The target is the RapGH repressor from Clostridium.

Target sequence: MDNNIGNNIRKLRIEKNFTQQQLATKSNVSLSALNKYERGERIPKIDTIEKLATALNVQIDYILGYSNFKRFDSQIMQNDIVDLIQLTDNTDKDFAKLTRNIVDTMYLTINKFVRNKDIETLTIIHDLYRQIWQIKILKTNTDNSNLLDIDINTEKHNYEIHKKQINILLDKLYENNKTDTCK

Starting binder sequence: SKEAYIEAFKEAMDEMQENMDKAEDAEDEAEAGDGESEELARYYYYRAAENMLEVFRSLKAIFRFSLDR

Structure prediction before any mutation:
Amino acid sequence: MDNNIGNNIRKLRIEKNFTQQQLATKSNVSLSALNKYERGERIPKIDTIEKLATALNVQIDYILGYSNFKRFDSQIMQNDIVDLIQLTDNTDKDFAKLTRNIVDTMYLTINKFVRNKDIETLTIIHDLYRQIWQIKILKTNTDNSNLLDIDINTEKHNYEIHKKQINILLDKLYENNKTDTCK
Amino acid sequence: SKEAYIEAFKEAMDEMQENMDKAEDAEDEAEAGDGESEELARYYYYRAAENMLEVFRSLKAIFRFSLDR
């Protein structure tokens, strides 16, 4: 997983005909750090990956290796959702109920804000989902490259940073609760 | 029918794809300094968000049939 990040950065950079210096400048990342990221000698933090994704004009999930597509592609999602529909038809009703409730909750969370074009609230919601996702990825994507990368103190520290950011985002969400156009 | 909602889901996903493609193309042109393309990109991103709401609505209806089986 993590060694794919560096390969993806390098491949995209070459595709854009950027030197490492040009990409480093465009992404506001030091040349030395970029060189180490591309060789897999250092794993970039998520905010660095976001800077690189912006500079390379791709979605962050492509650099992370969670998508084979540089831009939005609905075909994979359509196929996955059709498979999910079949799974819920062929399993117990508790799973089907949970799946429907998740879809209902996702819809209810964003519907009003999308219709009102409330960019500030939607940004906060997106950032909250991203923090939760990063927590889960850290725990489920623990690097299997060697036992030296399993550092419980570093993992705990990263979790506390995400937790602090979530608290900040929740405060912003509460304070940004001016929705008189949504009454 | 469930099949009608599956078709509505696929149509909404296809429309979302079209709007996302137009938004991303307009965004590429805006990076070249075209201010009208920046506004056009925002327009198509909002259209794609409306398509996403229809996707969720269709899925809600589809999964209701799973509970009634």

Every structure and effect described here comes from a computed prediction of the interface, not from measurement.

## Candidate 1

The starting binder is our parent sequence. Its F9 rests against target Q78 and I81, while D21 and E50 graze target R71 and V114. True or false: F9S/D21Y/E50Y is predicted to favor binding.

False; it is predicted to disfavor binding. No reliable complex emerges. Losing the F9 ring may matter, but the three swaps cannot be separated.

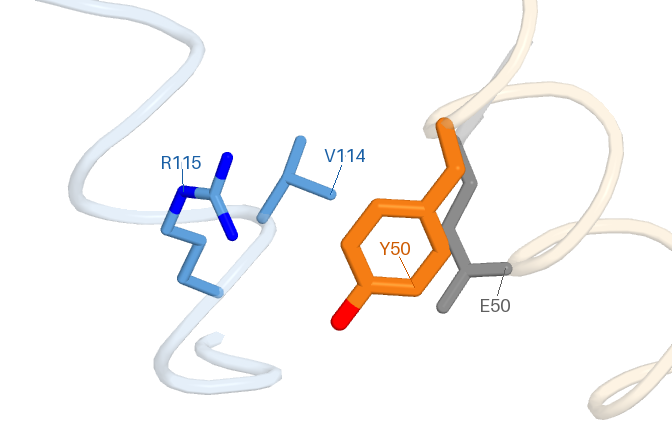
E50Y near target V114 and R115, with the old side chain gray, the new one orange and target residues blue. The close-ups each come from a single predicted structure, whose polar contacts are dashed; a bond that most other predictions lack is treated as absent in the text.

## Candidate 2

Binder F63 nestles among target L84, I85, T88, T99, R100 and V103. Would F63A be expected to bind less well than the parent sequence?

Yes, less well. The binder's placement becomes uncertain, probably because a methyl group cannot fill the ring's largely nonpolar pocket.

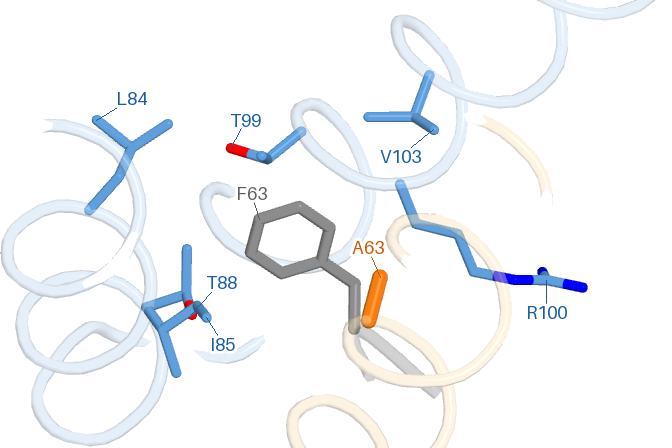
F63A among target L84, I85, T88 and V103.

## Candidate 3

Besides F9 and F63, the binder uses M13, which lies against target S74, M77 and Q78. How does F9W/M13S/F63Q affect the predicted favorability of binding?

It goes down, with no dependable arrangement of the chains. Two hydrophobic contacts turn polar and another grows bulkier; any could be responsible.

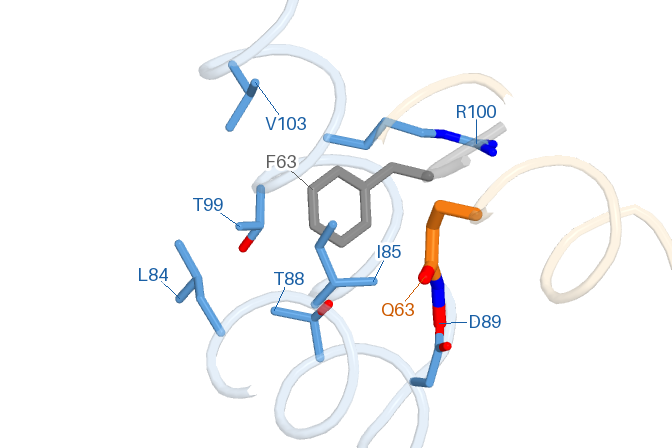
F63Q among target L84, I85, T88 and V103.

## Candidate 4

Binder M16 touches target F72, R57 brushes Y107, and I62 meets I85. True or false: M16K/R57W/I62V should favor binding in the prediction.

False; it should weaken binding. The docking is unresolved, though charge beside F72 and a shorter reach toward I85 are plausible costs.

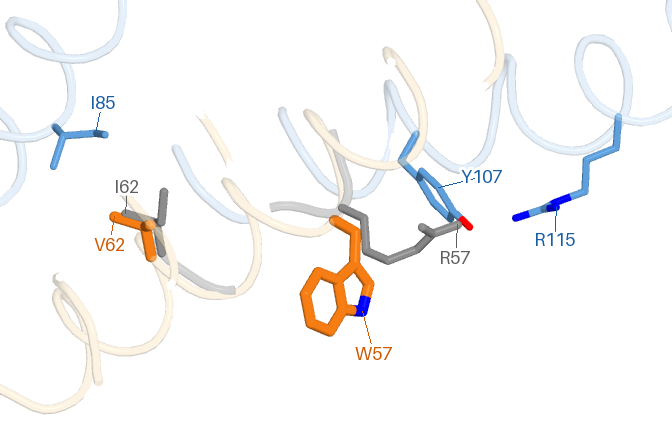
I62V and R57W with target I85, Y107 and R115.

## Candidate 5

Binder E24 forms a salt bridge with target R71. L53 contacts target Y107, I110, N111, V114 and R115, with R57 at the edge of Y107. Would E24Q/L53Q/R57E be predicted to bind less well?

Yes, and the complex is left in doubt. A polar amide may suit leucine's enclosed site poorly, although the charge changes could also contribute.

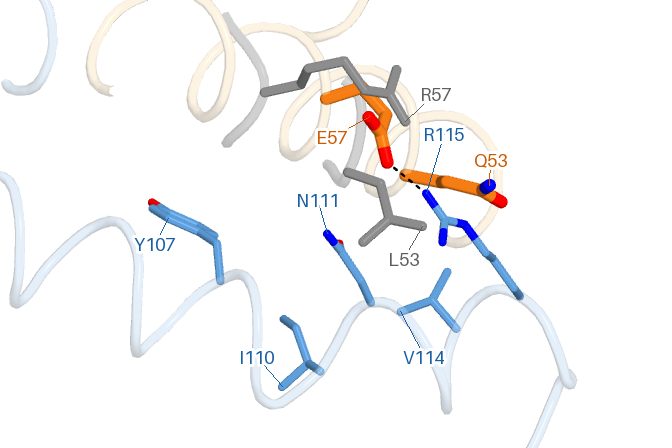
L53Q and R57E near target Y107, I110, V114 and R115.

## Candidate 6

Binder Q17 hydrogen-bonds to the target's F72 backbone and S74, D21 skims R71, and L67 lies along A96, K97 and R100. What does Q17L/D21E/L67F do to computed binding?

It becomes less favorable, without a trustworthy structure. Leucine cannot make glutamine's side-chain hydrogen bonds, and phenylalanine may crowd its site.

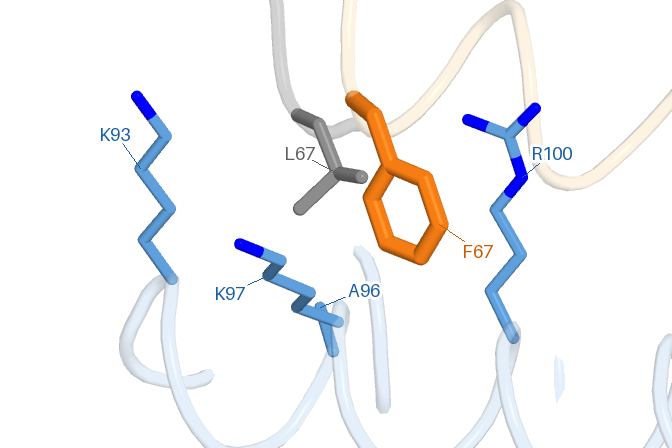
L67F beside target A96, K97 and R100.

## Candidate 7

Binder Y46 leans on target K117, R57 just reaches Y107, and R69 contacts K93 and hydrogen-bonds to the T91 backbone. True or false: Y46F/R57L/R69Q favors modelled binding.

False; it is about unchanged, and the parent sequence stays. F46 keeps K117 and L57 settles against Y107, but Q69 retains only a glancing contact with K93. Gains and losses may cancel.

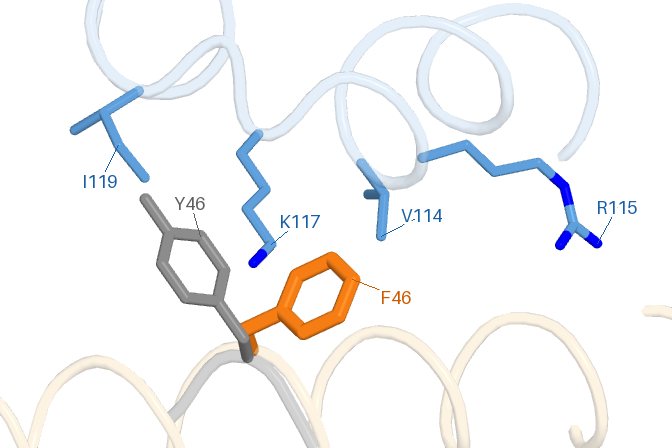
Y46F near target K117 and I119.

## Candidate 8

Binder K2 and E24 form salt bridges with target D89 and R71, and L59 touches I81. Would K2M/E24R/L59F be expected to bind less well?

Yes, less well, and no clear binding mode appears. Both charge pairs are removed, and R24 could repel target R71.

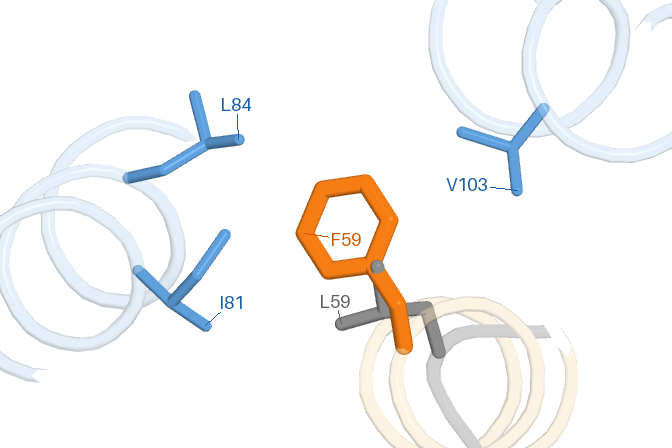
L59F near target I81, L84 and V103.

## Candidate 9

Binder Q17 sits against target F72, D73 and S74, Y46 against K117, and A49 against V114. How does Q17E/Y46F/A49L change the predicted favorability of binding?

It goes up, giving a new parent sequence. E17 keeps a hydrogen bond to S74 despite the like charge of nearby D73, F46 adds target I119, and L49 stays on V114. Binder D14 also gains a hydrogen bond to S74. Fuller nonpolar packing may help, though no swap is isolated.

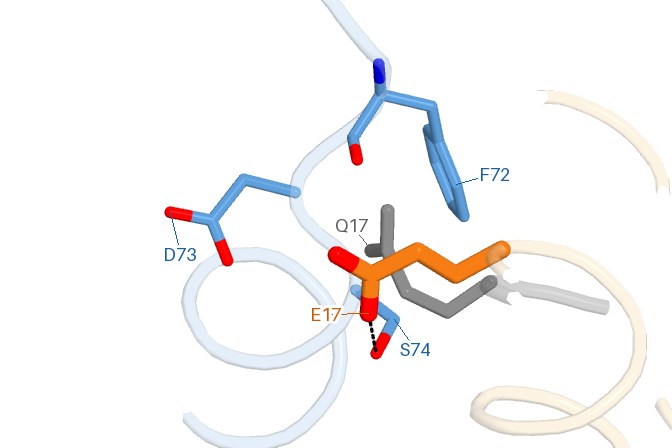
Q17E beside target F72, D73 and S74.

## Candidate 10

Binder K10 rests on target Q78, and F63 occupies its pocket by L84 and V103. True or false: K10L/F63W is predicted to favor binding.

False; predicted binding is far worse, with no credible complex. Although K10L clouds the comparison, smaller, polar and larger replacements all lose, suggesting a pocket closely matched to phenylalanine.

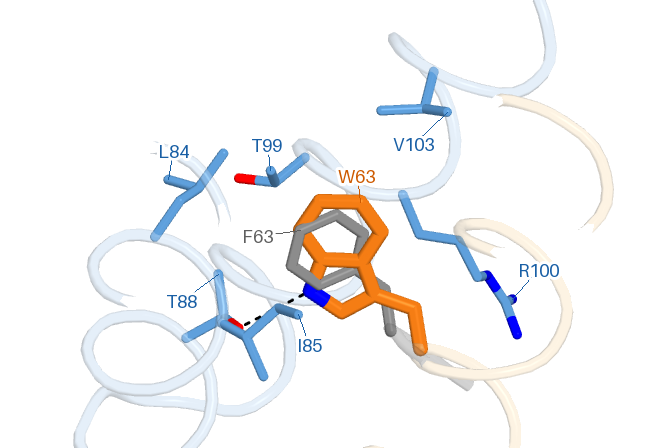
F63W among target L84, I85, T88 and V103.

## Candidate 11

Binder I62 makes a hydrophobic contact with target I85. Would I62T bind less well in the prediction?

Yes, and the chains lose their defined fit. Threonine is shorter and polar. Valine also appeared in a losing candidate, so isoleucine's full reach may matter.

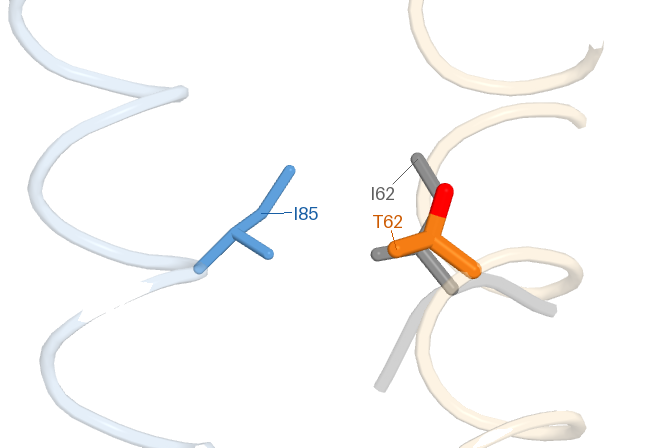
I62T beside target I85.

## Candidate 12

Binder L67 lies along target A96, K97 and R100. How does L67I affect the computed favorability of binding?

It goes up, and the swap joins the parent sequence. I67 touches the same residues, while binder L59 gains target V103. Different branching may seat the helix better, but the contacts say little about why.

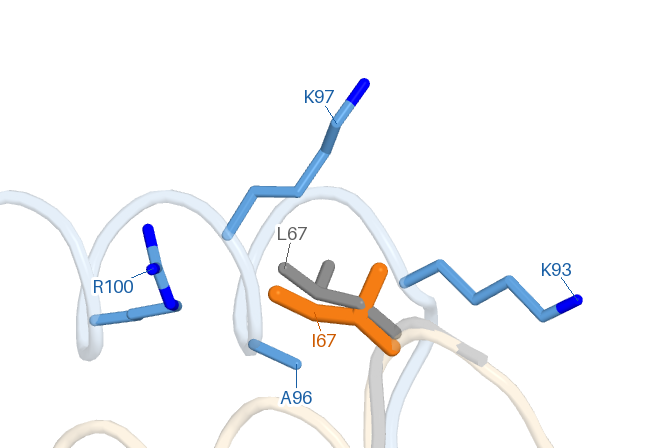
L67I beside target A96, K97 and R100.

## Candidate 13

Binder E24 pairs with target R71, while E27 has no consistent partner. True or false: E24Y/E27K should favor modelled binding.

True, and both are carried forward. Y24 gives up the salt bridge but lies against target N57, V58 and R71, with a backbone hydrogen bond to N57. K27 hydrogen-bonds to the target's T54 backbone, and binder D28 engages target K16 and N57. The L59 contact with V103 lapses, but the wider interface probably outweighs that.

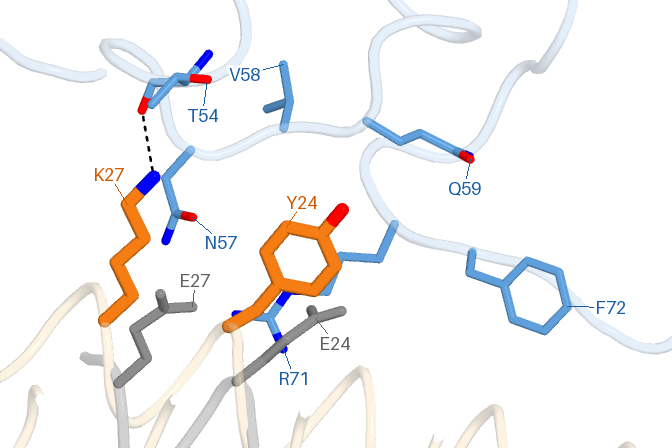
E24Y and E27K near target T54, N57, V58 and R71.

## Candidate 14

Binder E17 hydrogen-bonds to target S74, R57 does so to Y107, and L59 touches I81. Would E17F/R57Q/L59F be predicted to bind less well?

Yes, far less well. F17 reaches target M77 but loses its bonds to S74, Q57 keeps the Y107 bond, and F59 adds V103. Binder M16 slips off target F72, and Y24 off V58. The new rings may displace the helices, so added contacts need not mean a better fit.

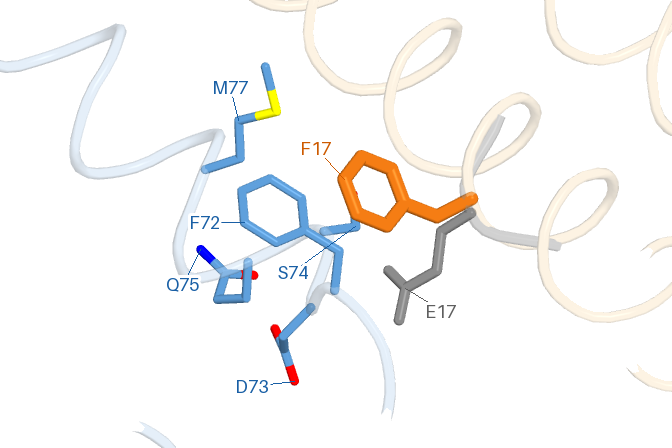
E17F near target F72, D73, S74 and M77.

## Candidate 15

Binder M52 grazes target I110, and F56 covers V103, M106, Y107 and I110. K60 forms a salt bridge with target D104 but sits near positively charged R100. What happens to predicted binding with M52L/F56L/K60S?

It becomes more favorable, and all three enter the parent sequence. L52 packs against I110, L56 keeps the ring's other three partners, and S60 hydrogen-bonds to R100 and D104. Binder L59 regains V103, though R57 loses its Y107 hydrogen bond. Smaller side chains and relief of lysine's repulsion may allow a closer fit.

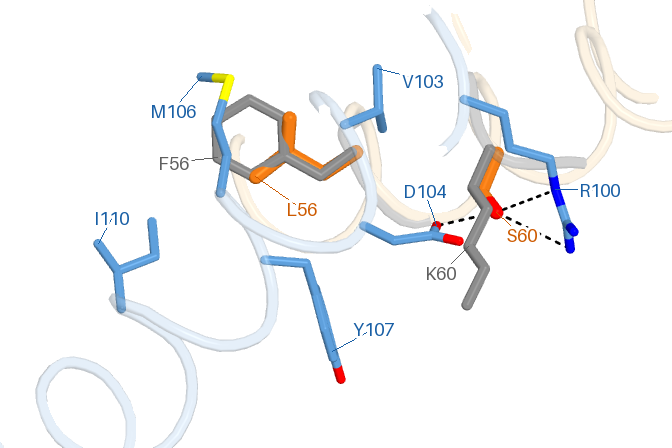
F56L and K60S near target R100, D104, M106 and Y107.

## Candidate 16

Binder E17 bonds to target S74, Y24 spans N57, V58 and R71, and L56 meets V103, M106 and Y107. True or false: E17I/Y24F/L56V is expected to favor binding.

False; it is expected to disfavor binding. V56 keeps its partners, but I17 loses the S74 hydrogen bonds and F24 retains only R71. Binder K27 also leaves target T54 and N57. Both lost polar groups, the carboxylate and the hydroxyl, may help position this helix.

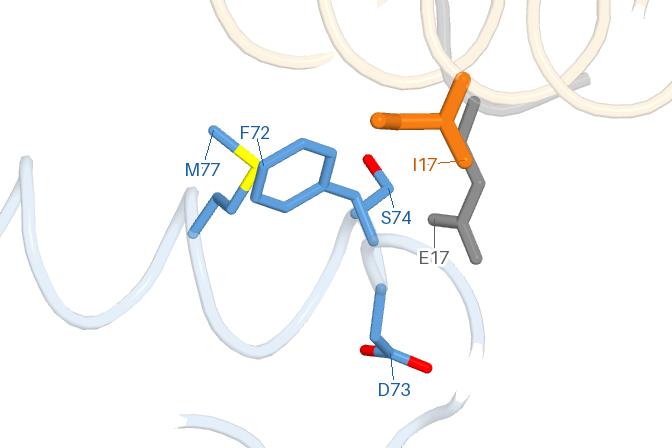
E17I near target F72, D73 and S74.

## Candidate 17

Binder I6 brushes target I85, D25 forms a salt bridge with R71, and L49 rests on V114. Would I6T/D25N/L49I bind less well in the prediction?

Yes, less well. T6 makes no lasting contact, N25 offers R71 only a hydrogen bond, and I49 stays on V114. Binder D21 also loses a backbone hydrogen bond to R71. A looser hold on that arginine is a plausible cause.

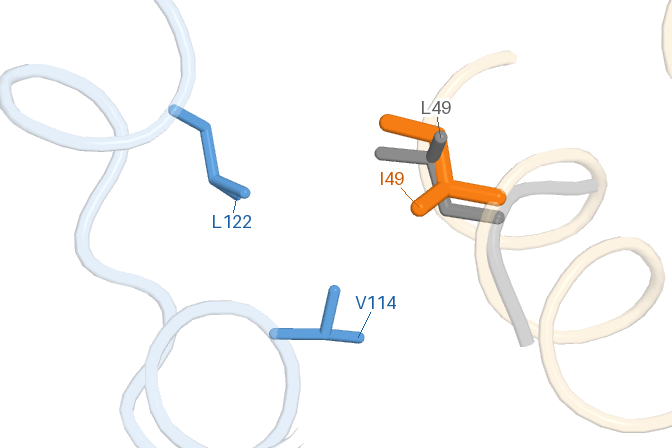
L49I near target V114 and L122.

## What the target wants

The best design is candidate 15, which carries Q17E/E24Y/E27K/Y46F/A49L/M52L/F56L/K60S/L67I and is predicted to bind far better than the start.

Final binder sequence: SKEAYIEAFKEAMDEMEENMDKAYDAKDEAEAGDGESEELARYYYFRALENLLEVLRSLSAIFRFSIDR

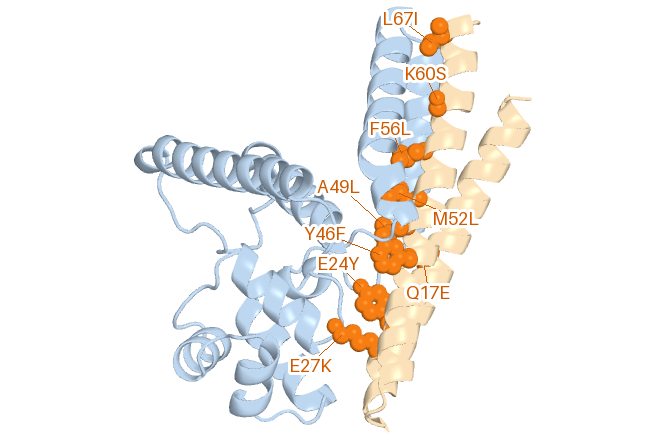
The final complex, with the target pale blue, the binder pale orange and changed side chains as orange spheres.

The predictions favor a closely fitted hydrophobic face on the binder's second helix. Single swaps support F63 in the pocket by target L84 and V103, I62 against I85, and I67 along A96, K97 and R100. Grouped swaps suggest F46 by target I119, leucines at 49, 52, 53, 56 and 59 along the surface from V114 to V103, and a small polar S60 by R100 and D104.

On the first helix, binder F9, M13, M16 and M20 cover target I81, M77 and F72. Beside them, the predictions favor a hydrogen-bonding residue at 17 for target S74, Y24 and K27 toward N57 and T54, and acidic residues at 21, 25 and 28 around R71.

They argue against replacing F63 or making position 62 shorter and polar. Less certainly, since these swaps come in groups, they also disfavor a nonpolar residue at 17, a polar one at 53, and phenylalanine at 59 or 67.